# A nanobody against MazF3, change by change

The starting design is a 118-residue nanobody modelled against the Actinomycetes mRNA interferase MazF3. All structures and binding effects here are model predictions, and experiments might show something different.

Target: MRPIHAAHLDKTRLVLILTREIVRPHLNRVTVAPISSTIRGLSTEVPVGTANGLDHDSVISCDNIVTMPVAALGRHLGYLLPAQEEDLSAAIRAAFDLD

Starting nanobody: QVKLEESGGGLVQAGGSLRLSCAASGSTSRIRIVGWFRQAPGKEREFVADITWSNGSTYYADSVKGRFTIYRDNYKNTVYLQMNSLKPEDTAVYYCNAPLKYSDDDYWGQGTQVTVSS

Backbone model:
């Protein structure tokens, strides 16, 4: 399952790890999708909440995917569930116009 | 509207100890996590430690593990950072930070100076 972490960027944020788990130990940077409390209802958003280890309803924002230093990753908070993987794939395809 | 106020900084010799305080006021029920960051002159701000508001789970940067302890006082809305075995490289302005529930915003204190002399 894809982990959700705190990230210490310009402010303390929550992020979903997108970089494949098998390669992460070999990298000093990681690609993530930020998690936002602002729900806009876009096709590029994936709903997440308490089932994922969060304290309220939020969205993964695939329009704001970013690569960040691994050193800026903080505590583990939870996971994306297997049932949500199709939604993530669709949101990424929409964000990058991949059809 | 959360206000964070740091205190407890000062000058200390290498090997010494200090305890920092971060007092929270305002809408404190919305606090998710309280964290400590530090910034030395000419360097970027770096994470030190954090503690979850709800259950007190702690997390530490590798550079401070075993030397620093973060804990909270349930009655005073205050988070403490006990800093032991201080080194000159711990010299920085220390800031507390709190991301909030139901918002993408976080709040920062104004900072407290820690200076470790050799």
């Amino acid at each position: 399952m894809r982990p959700i972490h705190a990230a210490h960027l310009d402010k303390t944020r929550l992020v979903l790890i997108l970089t494949r788990e098998i390669v992460r130990p070999h990298l000093n940077r990681v690609t993530v999708a930020p998690i936002s409390s602002t729900i806009r209802g876009l096709s590029t958003e994936v709903p997440v909440g308490t089932a994922n280890g969060l304290d309220h309803d939020s969205v993964i924002s695939c329009d704001n995917i970013v690569t960040m230093p691994v050193a800026a990753l903080g505590r583990h908070l939870g996971y994306l569930l297997p049932a949500q993987e199709e939604d993530l794939s669709a949101a990424i395809r929409a964000a990058f116009d991949l059809d | 509207q959360v206000k964070l106020e740091e205190s407890g900084g000062g000058l200390v010799q290498a090997g010494g100890s200090l305890r920092l305080s971060c007092a929270a006021s305002g809408s404190t029920s919305r606090i998710r996590i309280v964290g400590w960051f530090r910034q030395a002159p000419g360097k970027e701000r770096e994470f030190v430690a954090d503690i979850t508001w709800s259950n007190g789970s702690t997390y530490y940067a590798d550079s401070v593990k075993g030397r620093f302890t973060i804990y909270r006082d349930n009655y005073k809305n205050t988070v403490y950072l006990q800093m032991n075995s201080l080194k000159p490289e711990d010299t920085a302005v220390y800031y507390c930070n709190a991301p909030l529930k139901y918002s993408d915003d976080d709040y920062w204190g104004q900072g407290t100076q820690v200076t470790v002399s050799s």

Numbering runs sequentially along each chain, without an antibody scheme. In CDR1, Arg32 forms a salt bridge with target Asp55. In CDR2, Asp50, Ser57 and Tyr59 gather around target Arg75. CDR3 lies along target Lys11, Thr12, Ser36 to Thr38, Asp55 and His56, while framework Phe37 and Phe47 rest against target His8.

## Tyr59 to Phe, Tyr102 to Ser

What happens when CDR2 loses a hydroxyl and CDR3 an aromatic ring?

Result: The predicted effect is strongly negative, with no reliable binding pose. Tyr59 had packed against target Gly74 and Arg75, and Tyr102 against target His56. Either change could be responsible.

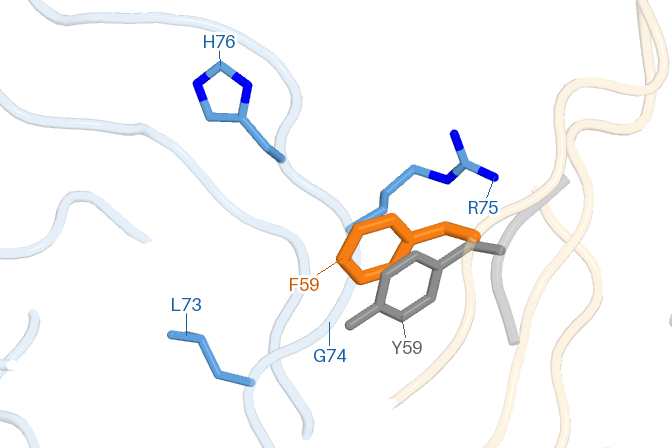
Tyr59 to Phe near target Gly74 and Arg75, with the old side chain gray, the new one orange and target residues blue. The close-ups each come from a single predicted structure, whose polar contacts are dashed; some don't hold up in repeat predictions, and the text doesn't count them.

## Ser57 to Arg, Tyr102 to Phe

How does a positive charge in CDR2 fare alongside a CDR3 ring without its hydroxyl?

Result: The predicted effect is sharply negative, and the nanobody cannot be placed with confidence. Ser57 had hydrogen-bonded to target Arg75, which another arginine may repel.

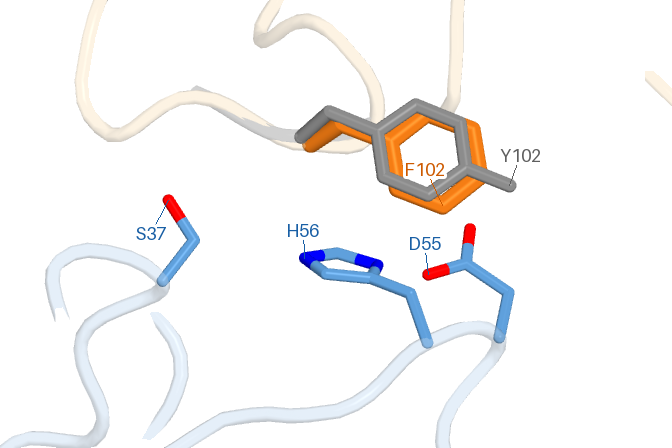
Tyr102 to Phe near target Ser37, Asp55 and His56.

## Thr58 to Glu, Pro99 to Met

What about an acid in CDR2 and a flexible, greasy side chain in CDR3?

Result: The predicted effect is positive, and this becomes the working design. Met99 keeps proline's contact with target Thr12 and also reaches Leu14, plausibly adding hydrophobic packing. Glu58, like threonine, only grazes target Arg75.

The pose also shifts. Framework Glu44 pairs with target Arg29, and Arg45 meets target His8 as Phe47 leaves it, while Tyr102 loses its backbone bond to target His56. Neither change can claim the gain alone.

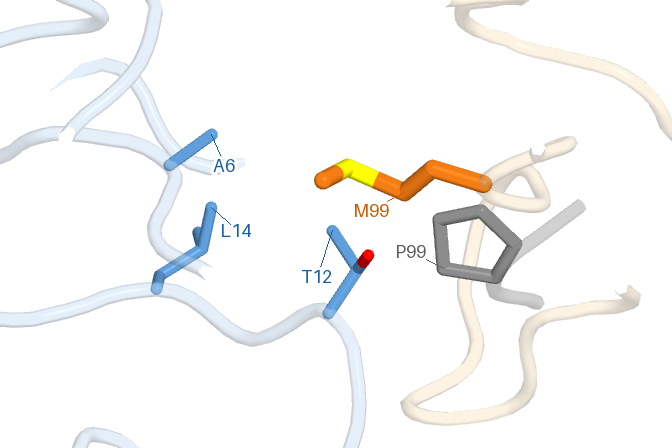
Pro99 to Met near target Ala6, Thr12 and Leu14.

## Ser103 to Glu, Asp104 to Leu

Can the acid at CDR3 position 104 move one place earlier, with leucine filling in?

Result: A large negative effect is predicted, without a dependable pose. Ser103 only brushed the target, but Asp104 hydrogen-bonded to target Ser36 and Ser37, which leucine's side chain cannot do.

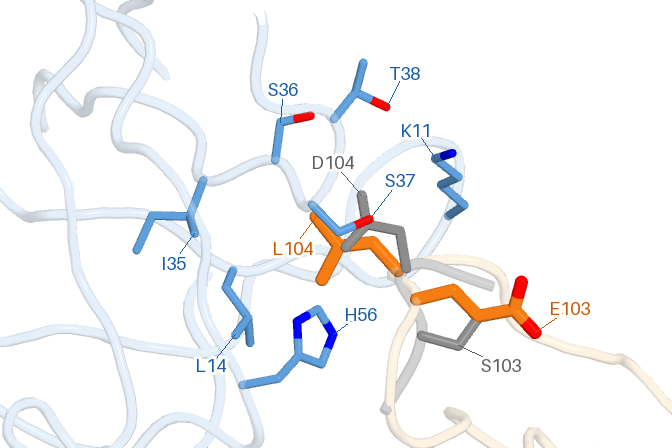
Ser103 to Glu and Asp104 to Leu near target Ser36, Ser37 and His56.

## Lys101 to Gly, Asp104 to Val

What follows from removing both a positive and a negative charge from CDR3?

Result: The predicted effect is heavily negative, and no convincing complex emerges. Lys101 hardly met target Asp55, so the loss of Asp104's polar contacts seems the likelier cause, although glycine may also loosen the loop.

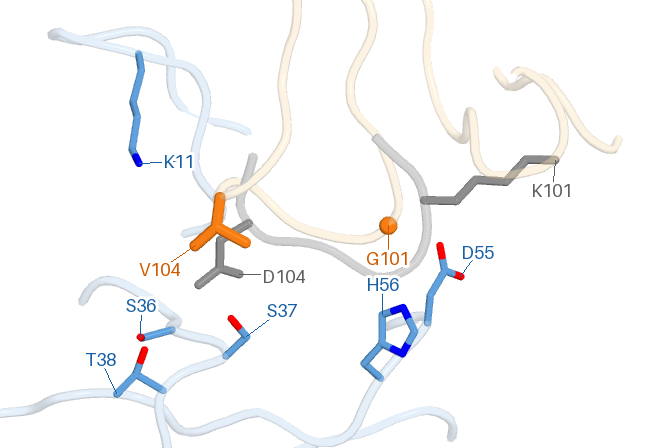
Lys101 to Gly and Asp104 to Val near target Ser36, Ser37 and Asp55.

## Ile33 to Asp, Glu58 to Thr

Suppose CDR1 gains an acid while CDR2 gets its threonine back?

Result: The predicted effect is strongly negative. Both positions only skim target Arg75, before and after, but salt bridges vanish elsewhere: Arg32 to target Asp55, and Glu44 to target Arg29. The damage appears indirect, perhaps through a disturbed CDR1.

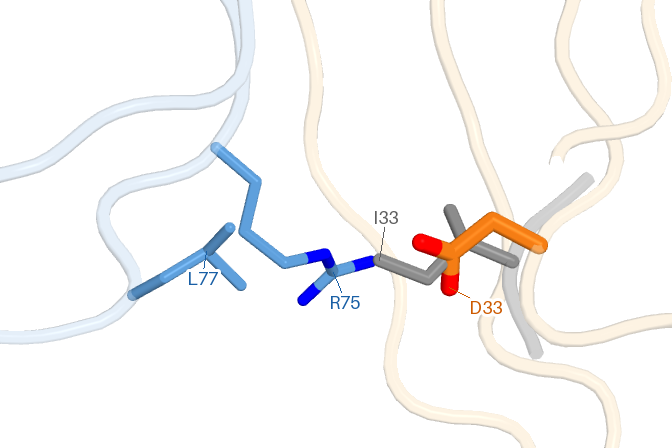
Ile33 to Asp near target Arg75 and Leu77.

## Ser57 to Asp, Tyr59 to Leu

How does CDR2 respond to an added acid and a smaller hydrophobic side chain?

Result: The predicted effect is roughly neutral, so the working design stays. Asp57 adds a salt bridge to target Arg75, while Leu59 keeps the packing on Arg75 but loses Gly74. These may offset each other, though contacts also rearrange elsewhere.

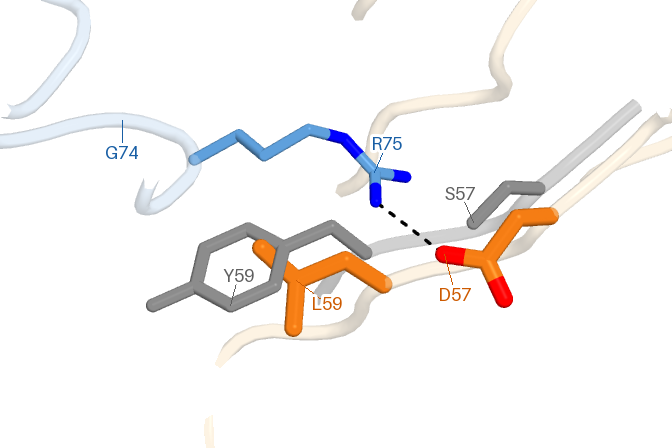
Ser57 to Asp and Tyr59 to Leu beside target Gly74 and Arg75.

## Ser57 to Trp, Asp104 to Asn

What if CDR2 takes a bulky ring and CDR3 trades an acid for its amide?

Result: The predicted effect is very negative, leaving the pose uncertain. Tryptophan may crowd target Arg75, where Ser57 hydrogen-bonded. Asparagine keeps aspartate's shape but not its charge, which could weaken the bonds to target Ser36 and Ser37.

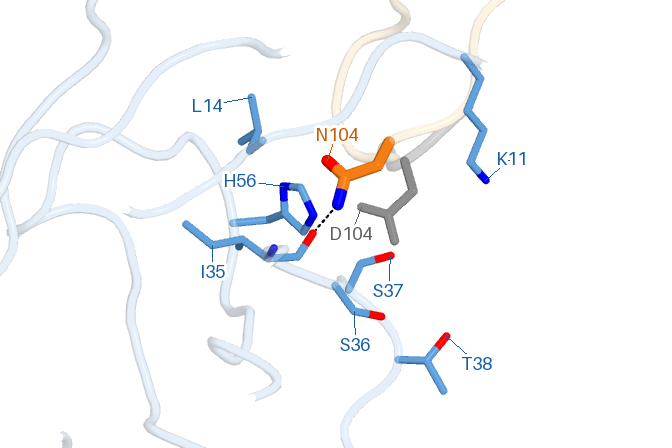
Asp104 to Asn near target Lys11, Ser36 and Ser37.

## Arg32 to Pro, Ser57 to Ala

What comes of making these CDR1 and CDR2 positions nonpolar?

Result: A large negative effect is predicted, with no trustworthy placement. Proline cannot reproduce Arg32's salt bridge to target Asp55, and alanine lacks the hydroxyl Ser57 offered target Arg75.

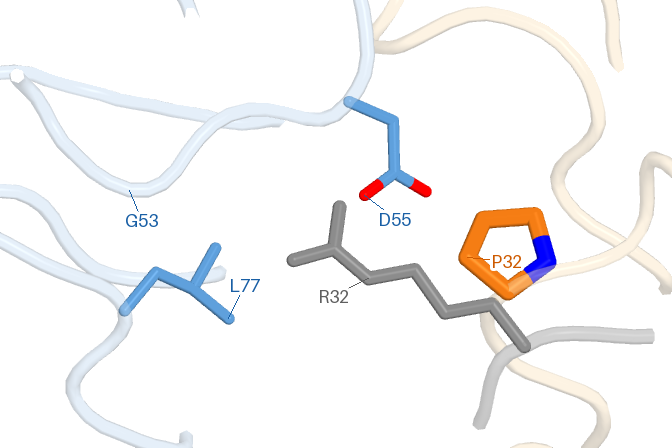
Arg32 to Pro near target Gly53, Asp55 and Leu77.

## Asp50 to Ser, Ser103 to Leu

How do a smaller, neutral residue in CDR2 and a larger one in CDR3 fare?

Result: The predicted effect is steeply negative, and the binding mode is unresolved. Serine gives up Asp50's salt bridge with target Arg75, while leucine may be too bulky beside target His56.

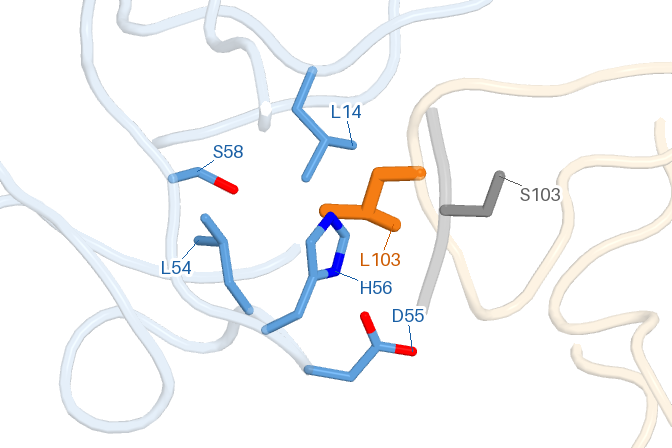
Ser103 to Leu, laid onto the earlier design's pose, near target Leu54, Asp55 and His56.

## Thr52 to Asp, Asn97 to Gly

What if CDR2 gains an acid and CDR3 sheds an amide?

Result: The predicted effect is essentially neutral, and the variant is set aside. Asp52, like threonine, stays at the fringe of target Arg75 and forms no salt bridge. Gly97 drops the hydrogen bond to target Thr12, suggesting that bond is dispensable.

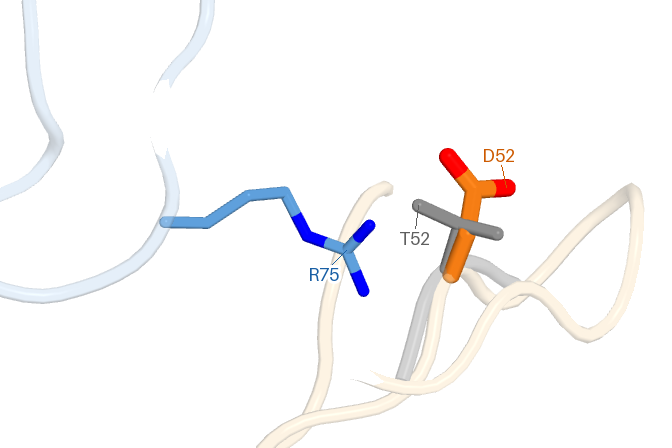
Thr52 to Asp near target Arg75.

## Tyr59 to Asn, Ser103 to Gly

What happens when both CDR2 and CDR3 get smaller side chains?

Result: The predicted effect is strongly negative, with no credible pose. Asparagine offers little of the surface Tyr59 laid against target Gly74 and Arg75, and glycine may make CDR3 too mobile.

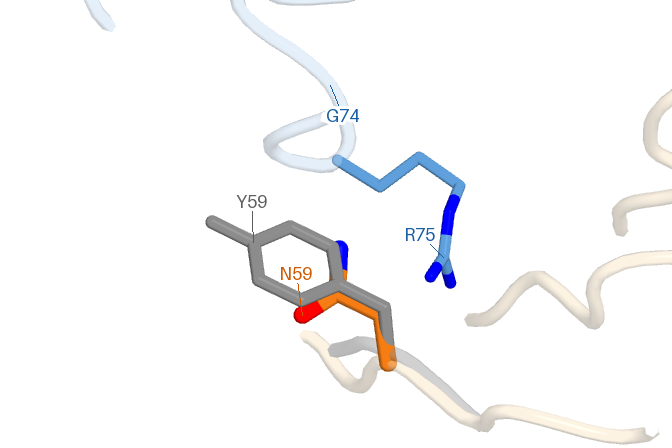
Tyr59 to Asn beside target Gly74 and Arg75.

## Arg32 to Lys, Tyr59 to Trp

How about a different base in CDR1 and a larger ring in CDR2?

Result: The predicted effect is positive, and both changes enter the working design. Lys32 preserves the salt bridge to target Asp55. Trp59 covers target Gly74 and Arg75 and extends to His8, so its broader face plausibly helps.

The pose shifts too. Framework Phe47 returns to target His8, Phe37 moves to target Lys11, and Arg45 bonds to the backbone of target Asp10, while Glu44 leaves target Arg29.

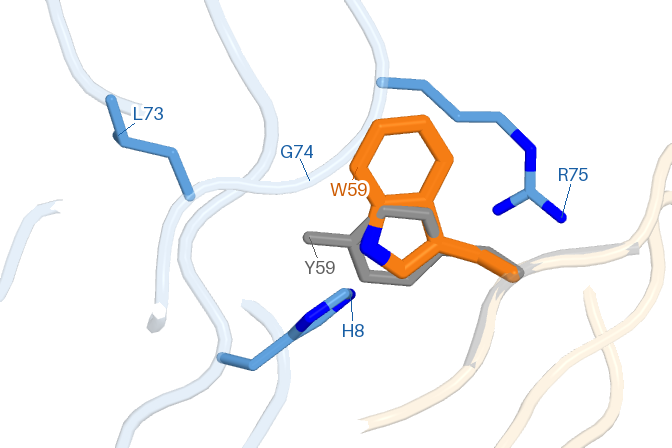
Tyr59 to Trp, with the old binder laid onto the new pose, near target His8, Gly74 and Arg75.

## Lys32 to Arg, Val34 to Met

What if CDR1 regains its arginine and takes a methionine nearby?

Result: The predicted effect is negative. Either base at position 32 pairs with target Asp55, and position 34 makes no lasting target contact. Asp104 loses a hydrogen bond to target His56, but the contacts do not show why.

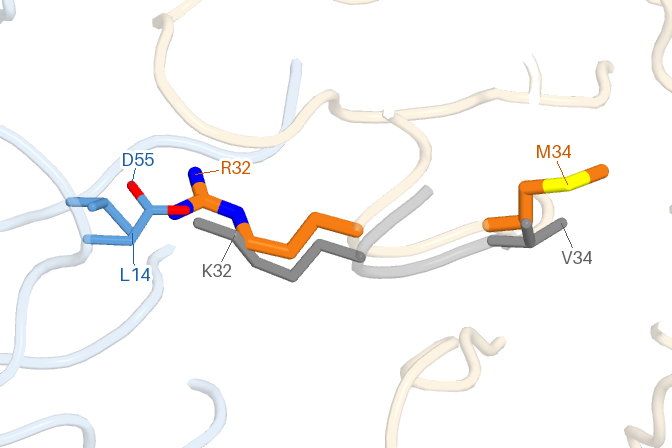
Lys32 to Arg and Val34 to Met, with target Leu14 and Asp55.

## Ile33 to Trp, Trp59 to His

Can CDR1 take a tryptophan while CDR2 trades its own for histidine?

Result: A large negative effect is predicted. Trp33 gains packing on target Ala6 and Leu77, but His59 no longer reaches target His8. The pose shifts, and the framework contacts with target Asp10 and Lys11 go. Added contacts need not mean a better fit.

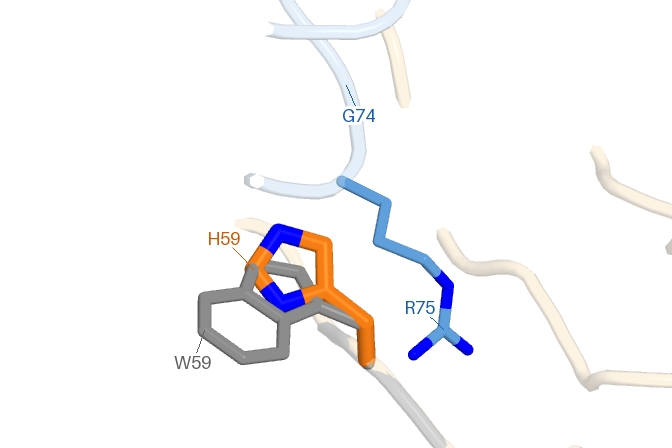
Trp59 to His, with the old binder laid onto the new pose, beside target Gly74 and Arg75.

## Asp50 to Phe, Ser103 to Tyr

What do aromatic rings do at these CDR2 and CDR3 positions?

Result: The predicted effect is severely negative, and no pose is well supported. Phenylalanine cannot supply Asp50's charge pairing with target Arg75, and tyrosine may crowd the spot where Ser103 skimmed target Asp55 and His56.

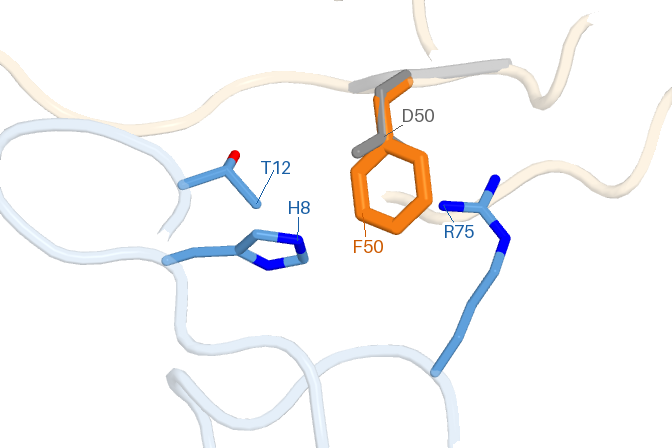
Asp50 to Phe, laid onto the earlier design's pose, near target His8, Thr12 and Arg75.

## Asp50 to Tyr, Tyr102 to Phe

What follows when CDR2 gains a tyrosine and CDR3 loses one?

Result: The predicted effect is strongly negative, with the placement in doubt. Phenylalanine could in principle keep Tyr102's packing and backbone bond to target Asp55. That points toward the lost Asp50 salt bridge with target Arg75, without isolating it.

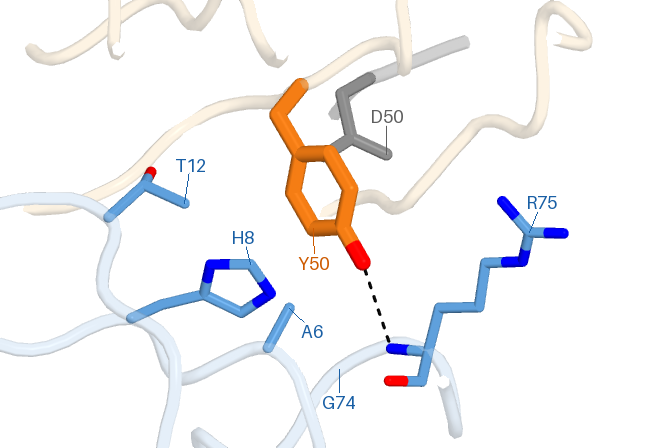
Asp50 to Tyr near target His8, Thr12 and Arg75.

## Ser103 to Trp, Asp104 to Gly

How does CDR3 handle the largest side chain next to the smallest?

Result: The predicted effect is negative by a wide margin. Gly104 loses the hydrogen bonds to target Ser37 and His56, and Trp103 only grazes those residues. Tyr102 also leaves target Asp55, and new contacts elsewhere apparently fail to compensate.

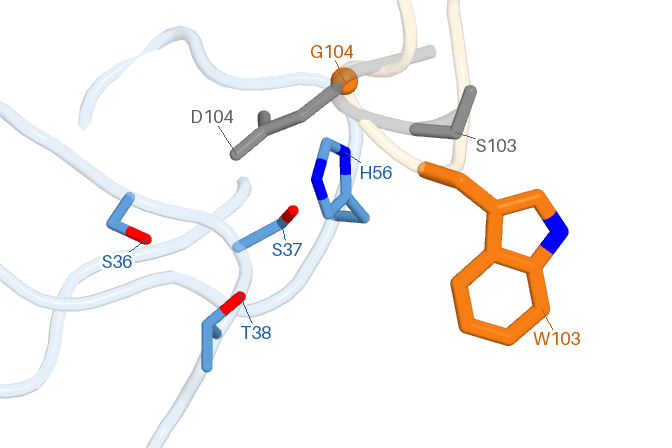
Ser103 to Trp and Asp104 to Gly near target Ser36, Ser37 and His56.

## Ser57 to Asp, Ser103 to Thr

What about an acid in CDR2 with an extra methyl group in CDR3?

Result: The predicted effect is positive, and both changes are kept. Asp57 retains the backbone hydrogen bond to target Arg75 and adds a salt bridge, while Thr103 only brushes target His56. The charge pair is the likelier contributor, this time with a ring kept at position 59.

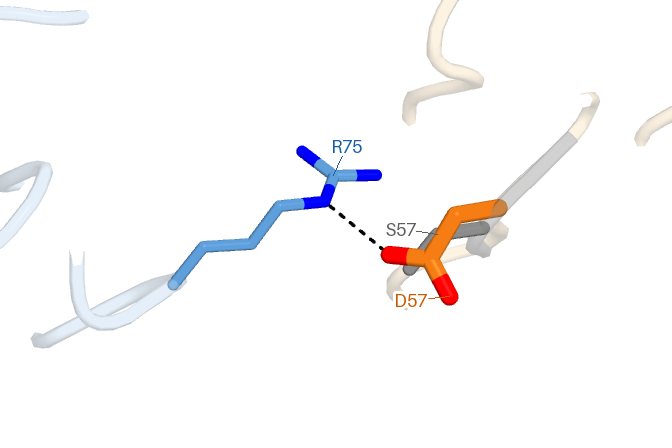
Ser57 to Asp beside target Arg75.

## What MazF3 wants from a binder

That last variant is the best overall, with a confidently modelled interface and a large predicted improvement over the start. It carries Lys32, Asp57, Glu58, Trp59, Met99 and Thr103.

Final nanobody: QVKLEESGGGLVQAGGSLRLSCAASGSTSRIKIVGWFRQAPGKEREFVADITWSNGDEWYADSVKGRFTIYRDNYKNTVYLQMNSLKPEDTAVYYCNAMLKYTDDDYWGQGTQVTVSS

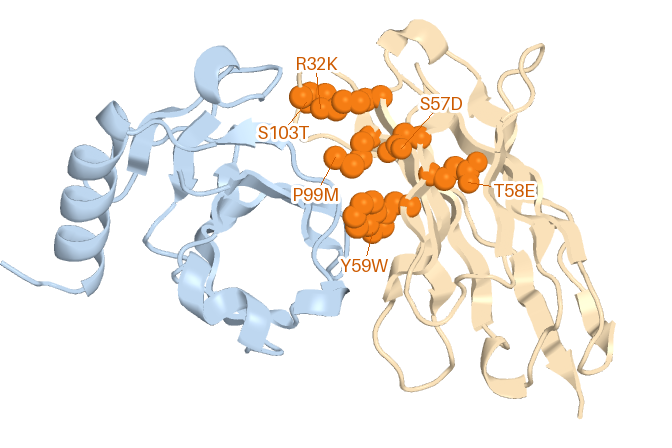
The final complex, with the target pale blue, the binder pale orange and side chains that differ from the start as orange spheres.

Because changes came in pairs, single-position preferences are inferences. The predictions favor surrounding target Arg75 with acids at binder positions 50 and 57, plus a broad ring at 59 that also reaches target His8. They favor a base at 32, here lysine, facing target Asp55.

In CDR3, they favor Met99 against target Thr12, Tyr102 against target Asp55, a small hydroxyl-bearing residue at 103, and Asp104 bonding to target Ser37 and His56. Asp106 pairs with target Lys11, and the framework completes the interface around target His8, Asp10 and Lys11.

The predictions argue against replacing Asp50, Asp104, Tyr102 or Ile33, putting bulk or positive charge at 57, placing a small polar residue at 59, or using large side chains or glycine at 103.